# Reviewing a nanobody interface with sulfurtransferase TusA

The surface of TusA covered by this nanobody comprised a helix with exposed valines and prolines, a neighbouring stretch of strands, and loops bearing an aspartate and an arginine. TusA is a small sulfur carrier protein, here from Pseudomonadota.

Target sequence: MGAGLPYIRAMDGDHILDARGLRCPLPVLRARKALLALPPGAVLHVLADDPVAVVDLPHFCAEAGHDLLEQADQDRAQRYIIRRGPKAR

Starting nanobody: EVQLVESGGGLVQPGGSLTLSCAASGFPVRSRIHAWYRQAPGKKRELVAFILPDGKRHYMDSVKGRFTISRDNAKNSVYLQMNSLRAEDTAVYYCAAVDLKKREFSWGQGTLVTVSS

Structure prediction before any mutation:
Amino acid sequence: MGAGLPYIRAMDGDHILDARGLRCPLPVLRARKALLALPPGAVLHVLADDPVAVVDLPHFCAEAGHDLLEQADQDRAQRYIIRRGPKAR
Amino acid sequence: EVQLVESGGGLVQPGGSLTLSCAASGFPVRSRIHAWYRQAPGKKRELVAFILPDGKRHYMDSVKGRFTISRDNAKNSVYLQMNSLRAEDTAVYYCAAVDLKKREFSWGQGTLVTVSS
């Protein structure tokens, strides 16, 4: 039987990066830095309102080895839910 | 005036197929990024798939292998072929276009897809 999840909810929830107002490549650069500071399996929410991020963040996740769990629109911005990958660099 | 109109929604059984259409007016479909989003009751509107002006496509993992996005430049339309439908695919499906120069989204009004026995 597995132990509890690696403390995502028990450690006060997910992490948030507010990248609204930034243009590419800044949201990706900030997300890369934030994800590398987190342990594997941690979840980062990125808020971005540059529509170019619709392409750039999924591409970054694939290339860097993170999982893009969800992208949803929210009040003229988008929220990306990203799980830090086990071997990301 | 920029306009996107979805059609093709309906009721299907699990395992069934549907094709959604998105007719665009006011711009050539090849000039923008086109995306399908969906919104289930009580949930946020979430990305399903997109197609770039150069024709490259992206799918969220929940639909990869089951859904295909495509574009017909002559009919100025974008399509979503949905196969192997599941109950969790039930949602209102929205066509969206992203103007990369203006950095703006345009949205259709949505078409309902219900997957149920």
């Amino acid at each position: 039987m597995g132990a509890g999840l690696p403390y995502i909810r028990a450690m006060d929830g997910d992490h948030i990066l507010d990248a609204r107002g930034l243009r590419c490549p800044l949201p990706v650069l900030r997300a890369r830095k934030a994800l590398l500071a987190l342990p594997p399996g941690a979840v980062l929410h990125v808020l971005a309102d540059d529509p170019v991020a619709v392409v750039d963040l999924p591409h970054f996740c694939a290339e860097a080895g993170h999982d893009l769990l969800e992208q949803a629109d929210q009040d003229r911005a988008q929220r990306y839910i990203i799980r830090r990958g086990p071997k990301a660099r | 005036e920029v306009q996107l109109v979805e059609s093709g929604g309906g009721l299907v059984q699990p395992g069934g197929s549907l094709t959604l259409s998105c007719a665009a007016s006011g711009f050539p479909v090849r000039s923008r990024i086109h995306a399908w989003y969906r919104q289930a009751p009580g949930k946020k509107r979430e990305l399903v798939a997109f197609i770039l002006p150069d024709g490259k496509r992206h799918y969220m993992d929940s639909v990869k292998g089951r859904f295909t996005i495509s574009r017909d430049n002559a009919k100025n339309s974008v399509y979503l072929q949905m196969n192997s439908l599941r109950a969790e695919d039930t949602a209102v499906y929205y066509c969206a276009a992203v103007d990369l120069k203006k950095r703006e989204f345009s949205w259709g009004q949505g078409t309902l897809v219900t997957v149920s026995s």

Residues are numbered sequentially along each chain, without an antibody numbering scheme. Nobody measured binding; all structures and outcomes here were computed predictions.

At the start, the binder's three complementarity-determining regions (CDRs) lay over the target helix from Pro51 to Pro58. In its framework, Arg45 and Leu47 made backbone hydrogen bonds to target Asp73 and Gln71, respectively. Each mutant was built from the incumbent, the best design so far, and compared with it.

## R103Y

The binder's Arg103, in CDR3, formed a salt bridge with target Asp50 and lay against Val52 and the like-charged Arg23. Put simply, R103Y made the binder stick far less tightly in the prediction.

The mutant could not be placed on TusA with confidence. Losing the salt bridge probably cost more than any relief from repulsion could repay.

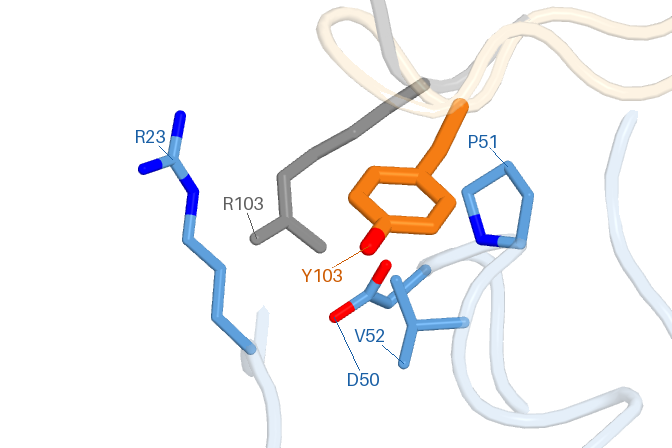
R103Y overlaid on the earlier pose, with the old side chain gray, the new one orange, and target Arg23, Asp50, Pro51 and Val52 blue. Throughout, dashed lines are the polar contacts of just the one model drawn; the description keeps to bonds found in a majority of the models.

## F50P, L100T and F105I

In the binder's CDR2, Phe50 rested on target Val55 and Pro58. In CDR3, Leu100 touched target Val52, while Phe105 covered target Pro51, Val54 and Gln78. With all three edits applied, predicted binding was reduced.

No reliable pose emerged. Each edit removed nonpolar surface facing the helix, and proline may also have strained the backbone, but their effects could not be separated.

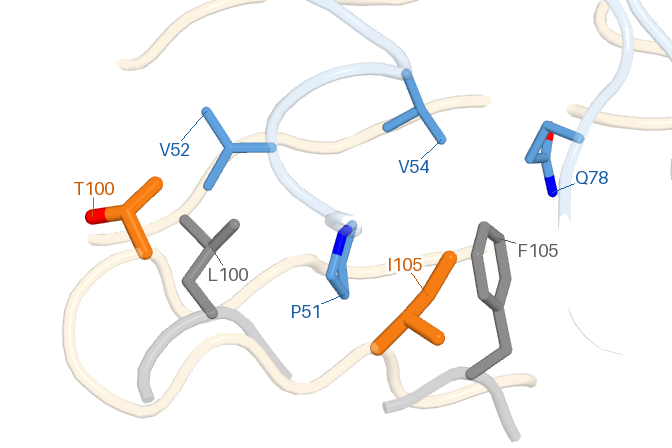
F105I and L100T beside target Pro51, Val52, Val54 and Gln78.

## F50S, H58L and R103Y

This mutant replaced the binder's Phe50 and His58, two CDR2 rings touching target Pro58, along with Arg103, the partner of target Asp50. Its computed binding strength was lower than the incumbent's.

Its placement was uncertain, and lost packing and charge pairing were plausible causes. The contacts did not explain why the drop was smaller than with R103Y alone.

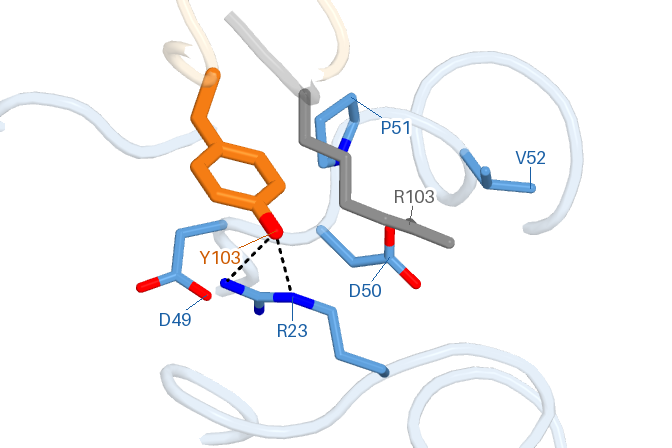
R103Y near target Arg23, Asp49, Asp50, Pro51 and Val52.

## F105S

The binder's Phe105 spanned Pro51 and Val54 on the target helix and Gln78 on a target strand. If serine took its place, binding was expected to be poorer.

No dependable bound arrangement was found. A small polar serine probably could not reach across helix and strand as the ring had.

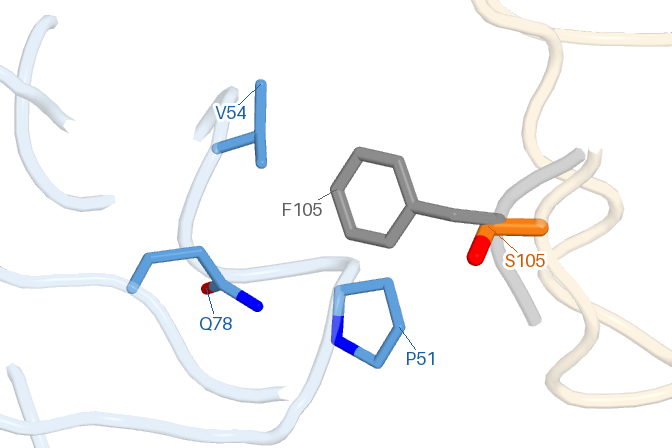
F105S overlaid on the earlier pose, with target Pro51, Val54 and Gln78.

## R103V

A short, branched valine replaced the binder's Arg103, which had reached target Arg23, Asp50 and Val52. With R103V swapped in, the design ended up a weaker binder in the model.

The loss was milder than with tyrosine alone, although the pose was again unresolved. Hydrophobic character apparently could not stand in for a long side chain carrying charge to target Asp50.

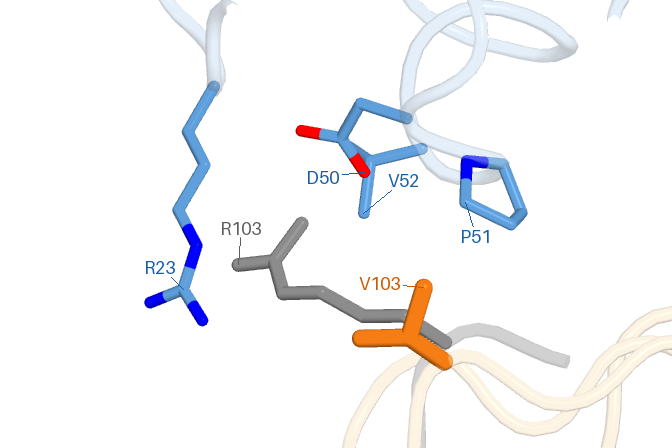
R103V overlaid on the earlier pose, with target Arg23, Asp50, Pro51 and Val52.

## F105H

Histidine replaced the binder's Phe105, the ring over target Pro51, Val54 and Gln78. In short, F105H was predicted to make the nanobody hold its target much less tightly.

No trustworthy contacts could be read. Histidine and serine are both more polar than phenylalanine, suggesting that this site preferred a nonpolar ring. Why histidine fared worse than serine remained unexplained.

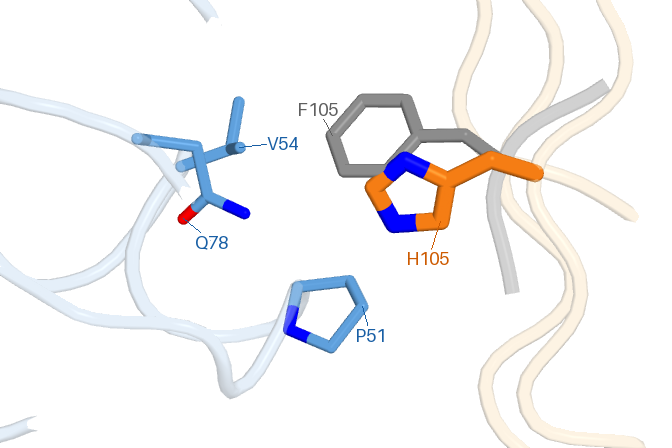
F105H overlaid on the earlier pose, beside target Pro51, Val54 and Gln78.

## I33M, F50V and R103W

These edits touched every CDR. The binder's Ile33, in CDR1, shared target Val55 with Phe50, while Arg103 paired with target Asp50. With the three applied, modelled binding was greatly reduced.

The mutant had no convincing pose. Tryptophan could not supply the salt bridge, and valine offered less surface than phenylalanine, though no single edit could be blamed.

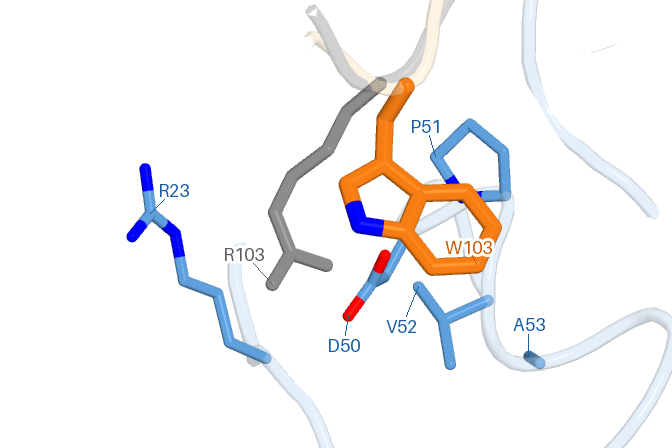
R103W overlaid on the earlier pose, with target Arg23 and Asp50 through Ala53.

## S31T, L52T and L100V

The binder's Ser31, in CDR1, had no consistent target contact. Its Leu52, in CDR2, leaned on target Val55, and its Leu100 on target Val52. Predicted binding strength for this mutant was far higher than for the incumbent, and all three edits were carried forward.

Thr52 and Val100 kept the same partners, and Thr31 still had none. Binder Lys44 lost its packing against target Ala72, as did binder Phe105 against target Val54. Shorter, beta-branched side chains may have fitted the helix more easily, but the contacts did not explain the gain, and no edit was tested alone.

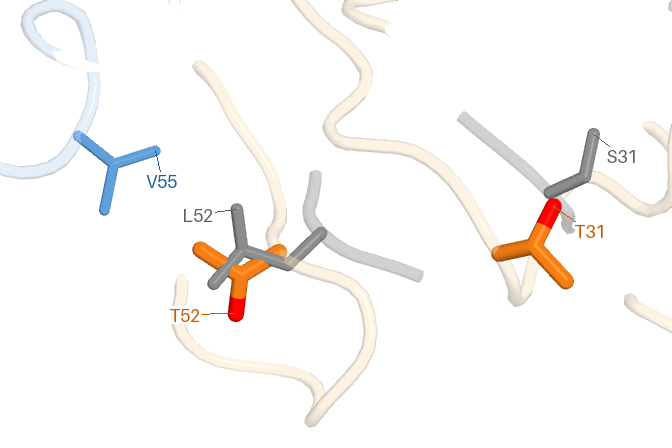
L52T and S31T, shown with target Val55.

## H58V, V100F and E104D

In the new incumbent, His58 met target Pro58, Val100 met target Val52, and Glu104 in CDR3 only grazed target Pro51. If all three were changed this way, binding was expected to be much poorer.

The complex could not be modelled reliably. Removing the ring at position 58 or crowding position 100 might have been responsible, and the shorter acid could not be excluded.

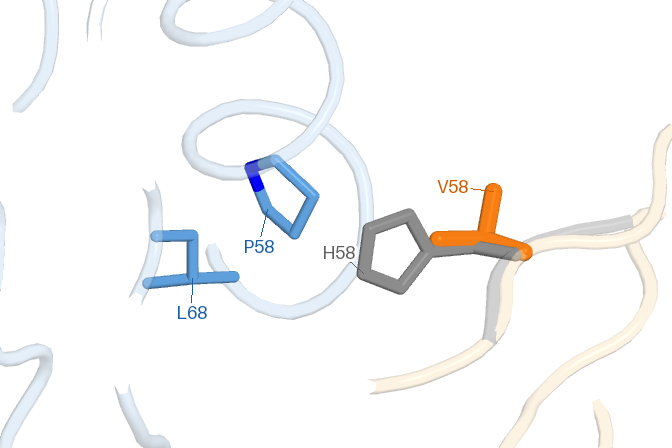
H58V overlaid on the earlier pose, with target Pro58 and Leu68.

## F50W

This edit enlarged the binder's Phe50, which sat against target Val55 and Pro58. Swapping in tryptophan left a far weaker predicted binder.

The mutant found no well-defined pose. Aromatic character alone seemed insufficient, perhaps because the larger indole ring did not fit between the nanobody and the helix.

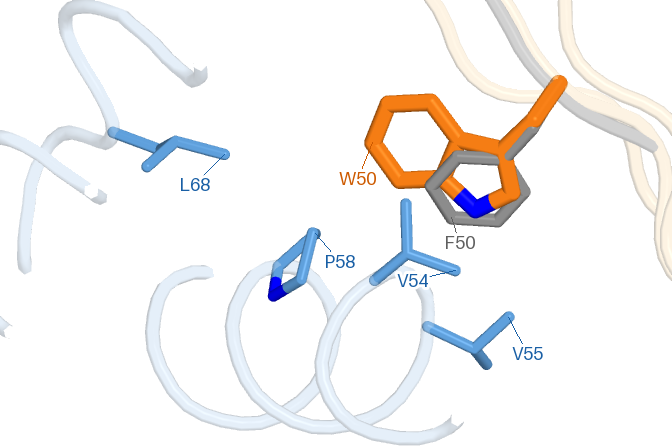
F50W overlaid on the earlier pose, with target Val54, Val55, Pro58 and Leu68.

## I33Y

Tyrosine replaced the binder's Ile33, a CDR1 contact with target Val55. Put simply, I33Y left the binder sticking about as before in the prediction, and the incumbent was retained.

Tyr33 still touched target Val55, and binder Phe105 regained target Val54. In the framework, Tyr37 traded its hydrogen bond and packing with target Gln71 for packing against Gln78, while binder Glu46 no longer sat near the like charge of target Glu70. These shifts may have roughly cancelled.

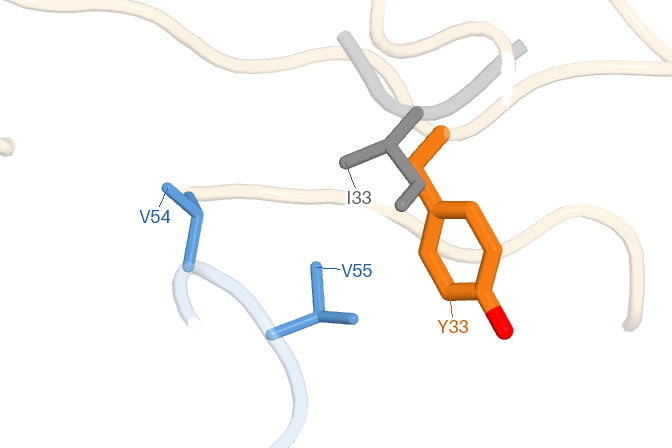
I33Y beside target Val54 and Val55.

## I33L, R103Y and E104L

The incumbent's Ile33 touched target Val55, and its Glu104 brushed target Pro51. Its Arg103 lay against target Arg23 and Pro51 while pairing with Asp50. With these edits applied, computed binding was sharply reduced.

No credible pose was obtained. The result echoed R103Y alone, making the missing salt bridge a likely contributor, while the effects of the two leucines stayed unknown.

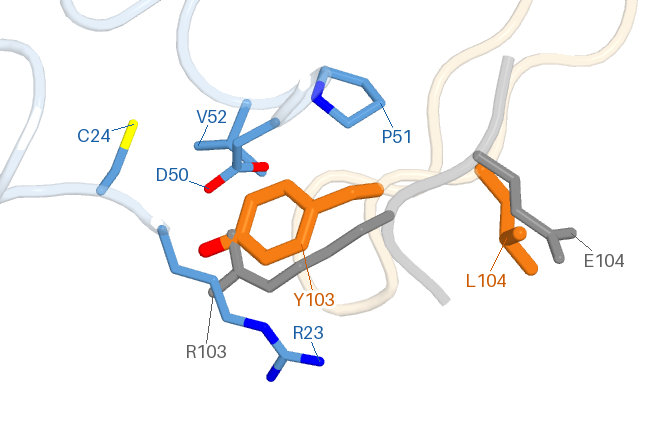
R103Y and E104L overlaid on the earlier pose, with target Arg23, Cys24, Asp50, Pro51 and Val52.

## F50L

Leucine replaced the binder's Phe50, whose ring covered target Val55 and Pro58. Modelled binding strength for this mutant was lower than for the incumbent.

Leu50 contacted target Val54 and lost both former partners. Taken with F50W, this suggested that shape mattered as well as hydrophobicity, with phenylalanine fitting between too little reach and too much bulk.

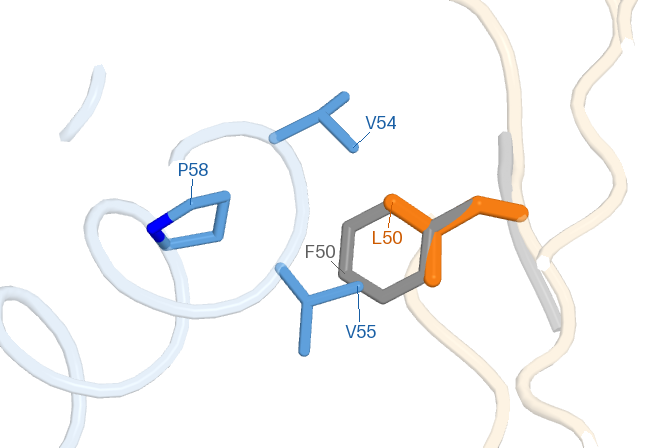
F50L with target Val54, Val55 and Pro58.

## V98I

The binder's Val98, in CDR3, rested on target Pro51, and isoleucine lengthened it by one carbon. If V98I was made, binding was predicted to be better, so this mutant became the incumbent.

Ile98 kept target Pro51 and also reached Val54, probably filling spare room beside the nonpolar helix. Binder Tyr37 again left target Gln71 for Gln78. That shift had accompanied I33Y without a gain, so the added helix packing seemed the likelier cause.

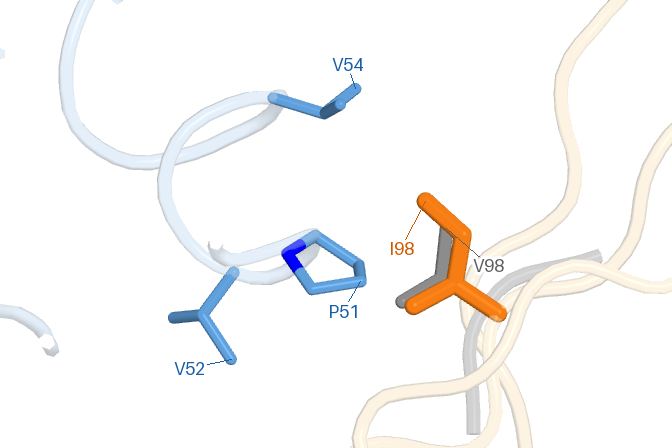
V98I beside target Pro51, Val52 and Val54.

## H58Y, V100L and R103T

Here the binder's His58 lay on target Pro58, its Val100 only skimmed target Val52, and its Arg103 still paired with target Asp50. With tyrosine, leucine and threonine swapped in, the design ended up a much weaker binder in the model.

Its position on TusA was unresolved. Threonine removed the charge at 103, and leucine reversed an edit carried forward earlier. Either could have mattered, as could the larger ring at 58.

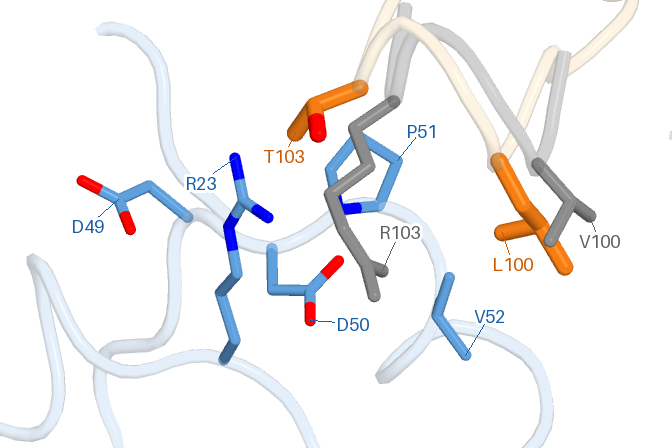
R103T and V100L overlaid on the earlier pose, with target Arg23 and Asp49 through Val52.

## F50M, V100A and R103K

The incumbent's Phe50 covered target Val54, Val55 and Pro58. Its Val100 made only glancing contact with target Val52, and its Arg103 bridged to target Asp50. Put simply, these edits made the binder stick far less tightly in the prediction.

No reliable contacts emerged. Keeping a positive charge at 103 was not enough in this combination. Lysine lacks arginine's flat hydrogen-bonding group, but losing the Phe50 ring could equally have driven the result.

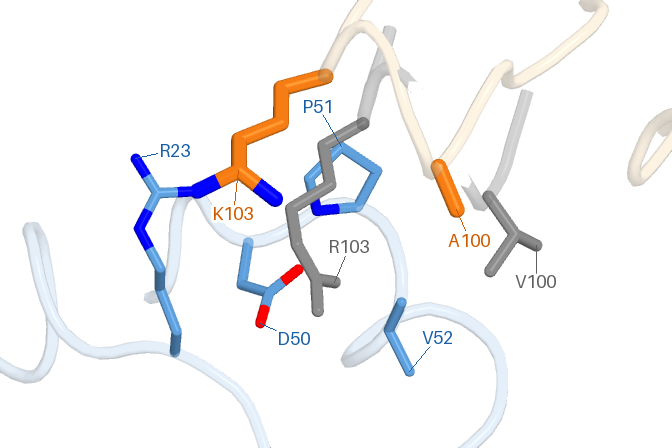
R103K and V100A near target Arg23, Asp50, Pro51 and Val52.

## S31T, L52T, V98I and L100V together

The best design overall carried these four edits. It had a confidently modelled interface and was predicted to bind far better than the start.

Final nanobody: EVQLVESGGGLVQPGGSLTLSCAASGFPVRTRIHAWYRQAPGKKRELVAFITPDGKRHYMDSVKGRFTISRDNAKNSVYLQMNSLRAEDTAVYYCAAIDVKKREFSWGQGTLVTVSS

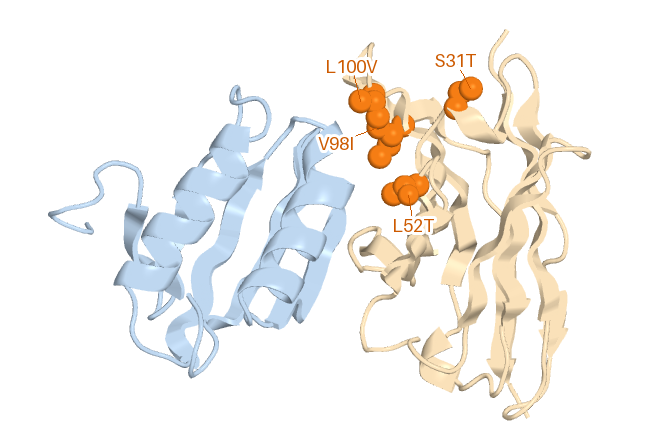
The whole final complex, with TusA pale blue, the binder pale orange, and side chains that differ from the start as orange spheres.

## What TusA wanted from a binder

The predictions favored closely fitted nonpolar side chains over the target helix: binder Phe50 on target Val54, Val55 and Pro58, and binder Ile98 and Phe105 on target Pro51 and Val54. Beside that patch they favored binder Arg103, paired with target Asp50 despite the nearby Arg23. Compact Thr52 and Val100 were favored as a set with Thr31, while binder position 33 accepted isoleucine or tyrosine. Binder His58 stayed on target Pro58 but was never edited alone.

The framework held the target strands through backbone hydrogen bonds from Arg45 and Leu47, a salt bridge from Arg45 to target Asp73, a hydrogen bond from Tyr37 to target Gln78, and packing by Met60. These positions went untested.

The predictions disfavored uncharged replacements at binder position 103, polar ones at 105, and either leucine or tryptophan in place of Phe50.